# Editing a minibinder against YceI

The target is the polyisoprenoid-binding protein YceI from Mucilaginibacter.

Target sequence: MKRLFFALILLLPAISMAQTKYNVTSSSVTYVVKNLGINTGGGFGGLQTASIVFDKQHLDASSIQATVDVKKLDSGIDSRDEHMKGADFFDVEHYPTITIKSVSFKQKGGNKFVGVFDLTLKATTKRIEIPFTLTDTGSNAVFQGSFKINRMDYGVGGSTLTLSNDVTIAVNIQAAK

Starting binder: SIEEEQEAFAQKFDPNVAEAFRGIFAFARRNPNLTRDQVRQVLAENLGMPDVSPEDVEEGFKLIVKMHKEMQ

The predicted pose of the binder on its target:
């Protein structure tokens, strides 16, 4: 007489740690700099790479890393782009990417945050603060940040009479959860 | 007026070059104490386009110097 053993497979509920990974669906990285007392600018297109794990309830477990492709520089003027990619500015042949890596985050109220990031531009890494907002619409989210750098700190061009040292960077990221 | 001469000069060029010269003339007007060497540096920094001749740069220089003399 063969006894049938029913193995009870206990389906334990998957306990999901609260960890939100964002998949970038579109992005823009733009800059503004004064030249001749007038705002001028351009962009790098979108992010080349991005890793975004962000949870406002677990900021100490959150991380953001991203790169831009400097070869995608577009000021709207081809000769300016070629000059800016050269050795005196971005030196794209030696430094093809610009990278940020998060260090820490603070919530500043509501959907407003400040991230501490290590920005690597050419051979120089500097720690910066980036204020940003996270607008969450359920399955999608928008990260929007803006910050200022001094281009001379990174060896991006020399001192000139007309080009400001201060550059304002704007980053806009649309992502899916 | 010098402003009219500068605009007539700028209008000889394609739009990107014309706007570069207009920007340079406006900057030089706001900065009347630039030395002549500094005026040349401003021109050199902002006219690195292949369709701008050395003669065009020199005419731009003369128009700036004329403007600065009139402002003294």
């Amino acid at each position: 007489m063969k006894r049938l053993f029913f193995a009870l497979i206990l389906l334990l509920p998957a306990i999901s740690m609260a960890q939100t990974k964002y998949n970038v669906t579109s992005s823009s990285v733009t800059y503004v700099v004064k030249n001749l007392g007038i705002n001028t600018g351009g962009g790098f297109g979108g992010l080349q790479t991005a890793s975004i794990v962000f949870d406002k309830q677990h900021l100490d477990a959150s991380s953001i890393q991203a790169t831009v492709d400097v070869k995608k520089l577009d000021s709207g003027i081809d000769s300016r782009d070629e000059h800016m990619k050269g050795a005196d500015f971005f030196d794209v042949e030696h430094y093809p990417t610009i990278t940020i890596k998060s260090v820490s985050f603070k919530q500043k109220g509501g959907n407003k945050f400040v991230g501490v990031f290590d920005l690597t531009l050419k051979a120089t890494t500097k720690r910066i603060e980036i204020p940003f907002t996270l607008t969450d619409t359920g399955s999608n989210a928008v990260f929007q940040g803006s910050f200022k750098i001094n281009r001379m700190d990174y060896g991006v061009g020399g001192s000139t009479l007309t080009l400001s040292n201060d550059v304002t960077i704007a980053v806009n990221i649309q992502a899916a959860k | 007026s010098i402003e009219e001469e500068q605009e007539a000069f700028a209008q000889k060029f394609d739009p990107n070059v014309a706007e570069a010269f207009r920007g340079i003339f406006a900057f030089a007007r706001r900065n009347p104490n630039l030395t002549r060497d500094q005026v040349r540096q401003v021109l050199a920094e902002n006219l690195g386009m292949p369709d701008v001749s050395p003669e065009d740069v020199e005419e731009g220089f003369k128009l700036i110097v004329k403007m600065h003399k009139e402002m003294q």

All structures and outcomes here are computed predictions, and none rests on a binding measurement.

## Trial 1: Val42Tyr

In the starting binder, the first reference, Val42 in helix 3 rests against the target's Leu161 and Thr162. The Val42Tyr variant is predicted to engage the target far less strongly. No reliable bound arrangement emerges, probably because the aromatic ring needs more room than this loop allows. The edit is dropped.

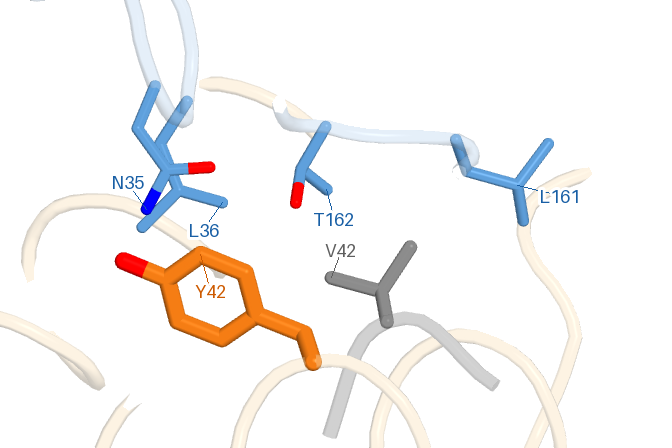
Val42Tyr overlaid on the earlier design's pose near target Asn35, Leu36, Leu161 and Thr162, with the old side chain gray, the new one orange and target residues blue. The close-ups each come from a single predicted structure, whose polar contacts are dashed; the text goes by what most predictions agree on, which may be fewer bonds.

## Trial 2: Gly23Gln

Gly23, in binder helix 2, only grazes the target's Leu36. Predicted affinity after Gly23Gln turns out higher. The glutamine lies against target Ile38, so it likely helps by covering nonpolar surface that glycine cannot reach, and it may also steady the helix. This variant becomes the reference.

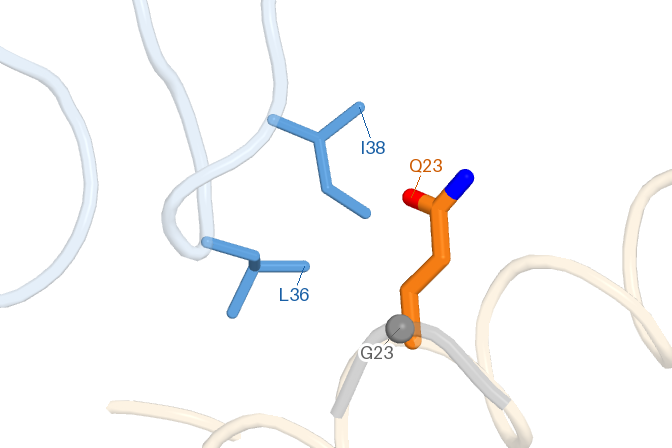
Gly23Gln with target Leu36 and Ile38.

## Trial 3: Lys12Leu

Lys12, in binder helix 1, has no persistent contact with the target. Lys12Leu is expected to leave the binder holding the target less tightly. Leucine makes no lasting contact either, so the interface does not explain the loss. The reference stands.

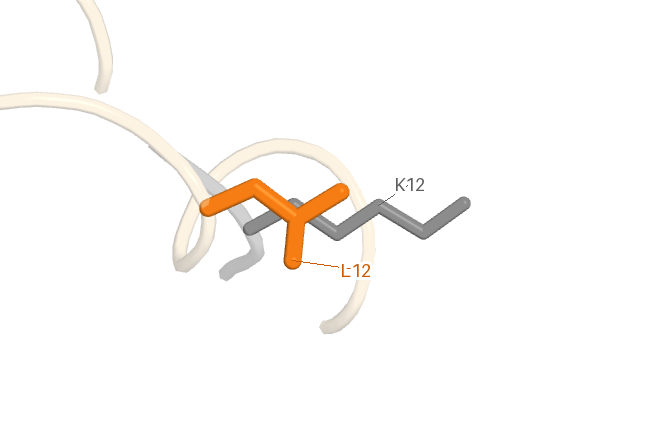
Lys12Leu, with no target residue near enough to draw.

## Trial 4: Gln41Val and Asn46Val

Both positions lie in binder helix 3. Gln41 leans on target Leu161, while Asn46 hydrogen-bonds to target Asn35 and Thr162 and touches Leu36. Together, the edits give a modelled affinity that is severely compromised. The complex cannot be placed with confidence. Valine cannot replace the amide's hydrogen bonds and favors helices less than glutamine, but either edit could be responsible. Neither is kept.

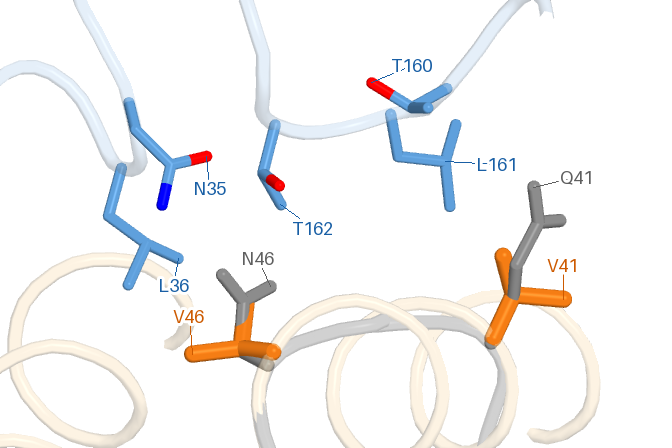
Asn46Val and Gln41Val overlaid on the earlier design's pose, with target Asn35, Leu36, Thr160, Leu161 and Thr162.

## Trial 5: Asn46Gln

This edit lengthens the binder amide that bridges target Asn35 and Thr162 beside Leu36. The Asn46Gln variant should, by prediction, bind less tightly than the reference. Glutamine keeps the same hydrogen-bond partners, still touches Leu36 and also presses on Thr162. The extra methylene may crowd the site or cost more to hold still. Asn46 stays.

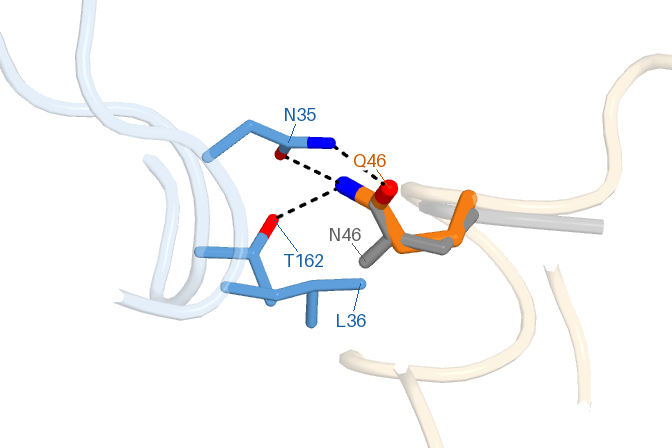
Asn46Gln with target Asn35, Leu36 and Thr162.

## Trial 6: Phe27Val and Gln38Glu

Phe27, in binder helix 2, spans the target's Leu36 and Thr162, and Gln38, in helix 3, meets its Leu161. The pair of edits is predicted to be highly detrimental to binding. No dependable pose results. Removing the ring could leave a cavity, and glutamate would put a charge beside a leucine, though the trial cannot separate these effects. Both edits are discarded.

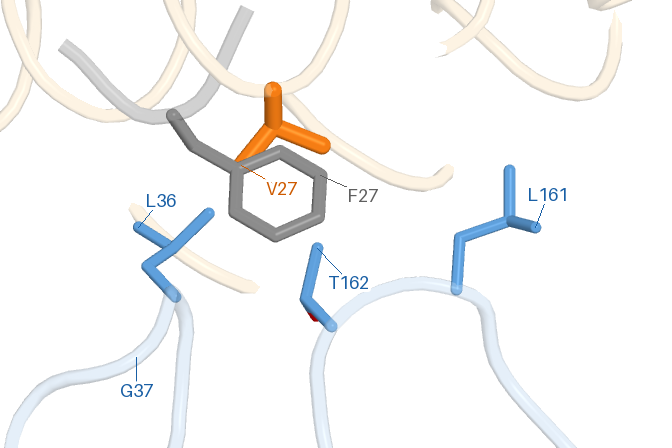
Phe27Val with target Leu36, Gly37, Leu161 and Thr162.

## Trial 7: Glu70Leu

Glu70 sits in binder helix 4 and forms no stable contact with the target. The Glu70Leu variant is predicted to engage the target about as strongly as the reference does. Leucine also stays clear of the interface, which likely explains the indifference. The edit is not adopted.

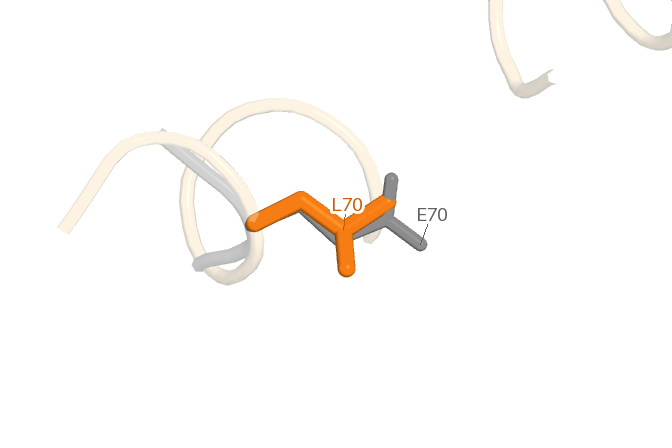
Glu70Leu, with no target residue within drawing range.

## Trial 8: Gln38Arg

The binder's Gln38 lies against target Leu161. Computed affinity following Gln38Arg turns out lower. Arginine reaches the same leucine but gains no polar partner on the target. A neutral side chain may suit this nonpolar spot better, which would also fit the glutamate of trial 6. Gln38 is retained.

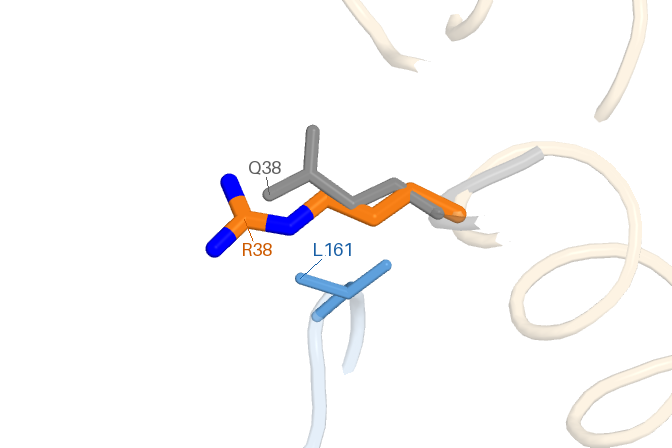
Gln38Arg with target Leu161.

## Trial 9: Gln41Met, Glu45Asp and Asn46Arg

These edits all fall in binder helix 3. Gln41 touches target Leu161, and Asn46 links target Asn35 and Thr162 next to Leu36. Glu45 rests on target Thr160 and hydrogen-bonds to the Leu161 backbone and to Thr162.

The combination is expected to leave the binder holding the target much less tightly. Its position on the target becomes uncertain. Aspartate may fall short of the loop, and arginine may be too long where even glutamine was unfavorable, but no edit can be singled out. The reference is unchanged.

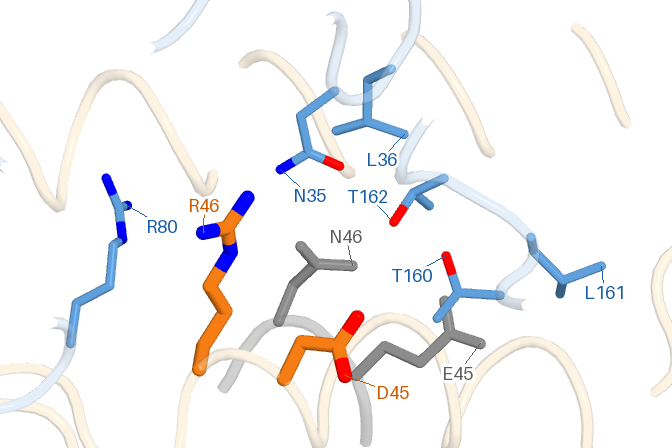
Glu45Asp and Asn46Arg with target Asn35, Leu36, Arg80, Thr160, Leu161 and Thr162.

## Trial 10: Gln11Glu, Lys12Leu and Pro50Phe

Gln11 and Lys12 in binder helix 1, and Pro50 in the loop after helix 3, all lack lasting target contacts. These edits together give a predicted affinity that is improved.

Glu11 and Leu12 remain off the interface, but Phe50 settles on target Ile77. Binder Asn16 now meets Ile77 too, and binder Met49 touches target His83 and forms a backbone hydrogen bond with Ser79. The ring plausibly anchors this new patch, especially since Lys12Leu alone was unfavorable, although Pro50Phe is not isolated here. All three edits enter the reference.

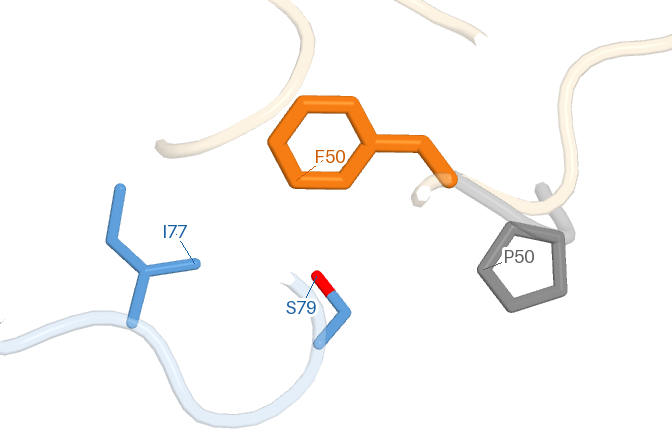
Pro50Phe with target Ile77 and Ser79.

## Trial 11: Gln23Gly, Asn46Gln and Met49Gln

In the binder, Gln23 covers target Ile38, and Asn46 bridges target Asn35 and Thr162 beside Leu36. The loop residue Met49 lies along target Ser79, Arg80 and His83, with its backbone bonded to Ser79. This variant is expected to bind far less tightly than the reference.

Gly23 gives up Ile38 and merely brushes Leu36, while binder Ile24 loses Leu36. Gln46 behaves as in trial 5. Gln49 keeps the backbone bond and the contacts with Arg80 and His83, stops packing against Ser79, and adds a hydrogen bond to Arg80. Earlier trials already disfavor Gly23 and Gln46, so the effect of Met49Gln is unresolved. None is carried forward.

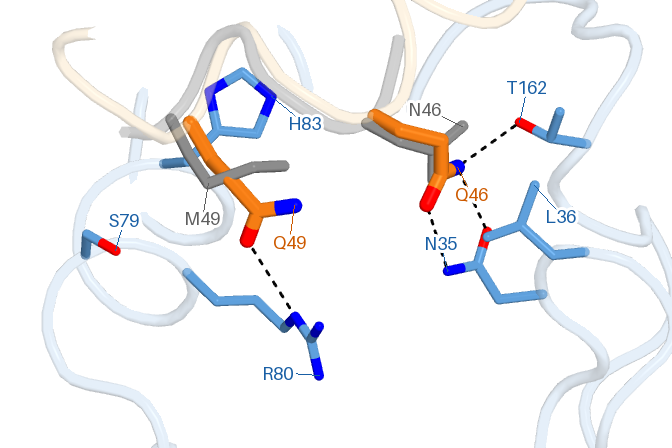
Met49Gln and Asn46Gln with target Asn35, Leu36, Ser79, Arg80, His83 and Thr162.

## Trial 12: Asp14Asn

Asp14, in the binder loop after helix 1, has no regular partner on the target. Asp14Asn is predicted to be roughly neutral for binding. Asparagine finds no partner either, suggesting that this charge matters little. The reference keeps Asp14.

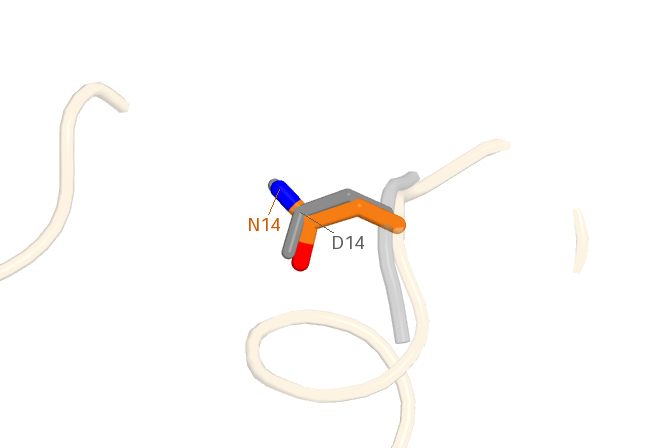
Asp14Asn, with no target residue close enough to show.

## Trial 13: Ile24Asn

Ile24, in binder helix 2, sits against target Leu36. The Ile24Asn variant is modelled as engaging the target far less strongly. Asparagine still touches Leu36, but binder Glu45 loses its packing against Leu161 and its hydrogen bonds to Thr162. A polar group at this greasy contact probably unsettles the neighboring interface as well. Ile24 stays.

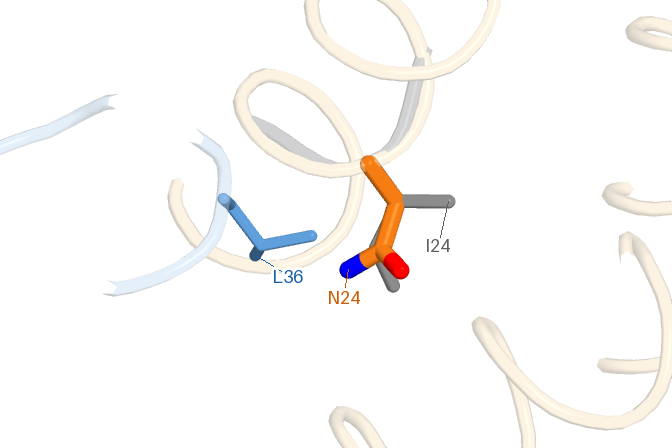
Ile24Asn with target Leu36.

## Trial 14: Phe50Thr

The binder's loop residue Phe50 covers target Ile77. Predicted affinity after Phe50Thr turns out much lower. No convincing complex is obtained. Threonine is small and partly polar and, like the original proline, probably cannot cover Ile77 as the ring does. Phe50 is retained.

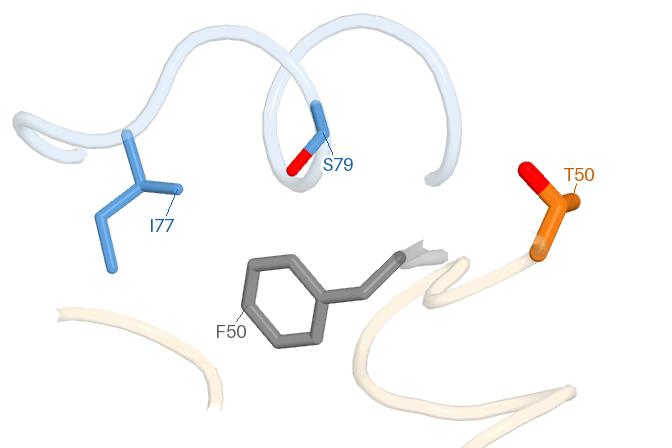
Phe50Thr overlaid on the earlier design's pose, with target Ile77 and Ser79.

## Trial 15: Val42Ala and Gly48Val

Val42, in binder helix 3, contacts target Leu161 and Thr162, whereas Gly48, in the following loop, has no steady partner. The two edits are expected to leave the binder holding the target more tightly. Ala42 only skims its target neighbors, and Val48 gains a contact with target His83. The gain could come from that added packing, from relieved crowding at position 42, or from both. Both edits are kept.

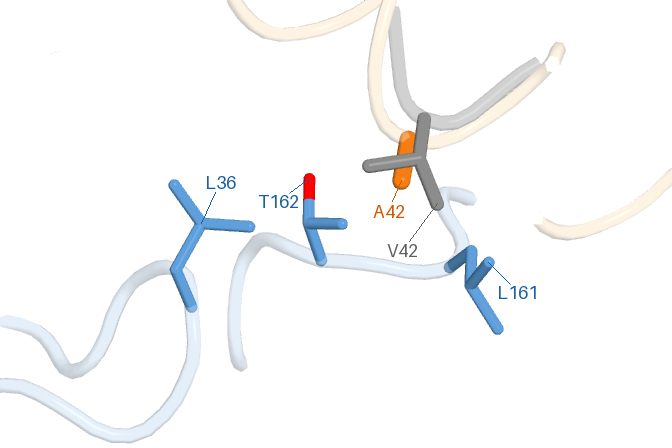
Val42Ala with target Leu36, Leu161 and Thr162.

## The final design

The best design is the trial 15 variant, carrying Gln11Glu, Lys12Leu, Gly23Gln, Val42Ala, Gly48Val and Pro50Phe. It is predicted to bind far better than the starting binder, with a confidently modelled interface.

Final binder: SIEEEQEAFAELFDPNVAEAFRQIFAFARRNPNLTRDQVRQALAENLVMFDVSPEDVEEGFKLIVKMHKEMQ

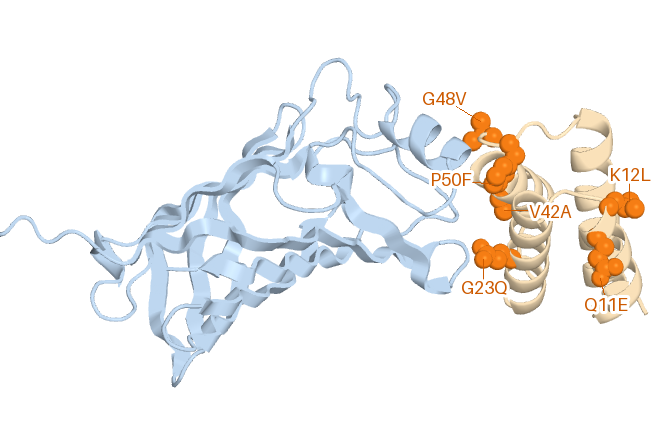
The whole final complex, with the target pale blue, the binder pale orange and side chains that differ from the start as orange spheres.

## What this target wants

Around target Leu36 and Ile38, the predictions favor nonpolar cover from binder Ile24 and Phe27, plus a side chain with reach at position 23, such as glutamine. Binder Arg30 adds a hydrogen bond to the Leu36 backbone but is never varied.

At target Asn35 and the Thr160 to Thr162 loop, they favor well-fitted polar groups: binder Asn46 and Glu45 for hydrogen bonds, neutral Gln38 and Gln41 against Leu161, and a small residue at position 42. Phe27, Gln41 and Glu45 are changed only in combinations, so their individual importance is less certain.

Near target Ile77, Ser79, Arg80 and His83, they favor a hydrophobic binder loop, with Phe50 best supported, Val48 and Met49 alongside, and Asn16 also touching Ile77.

The predictions argue against glycine at binder position 23, a polar residue at 24, a charge at 38, a bulky ring at 42, a longer side chain at 46 and a small one at 50.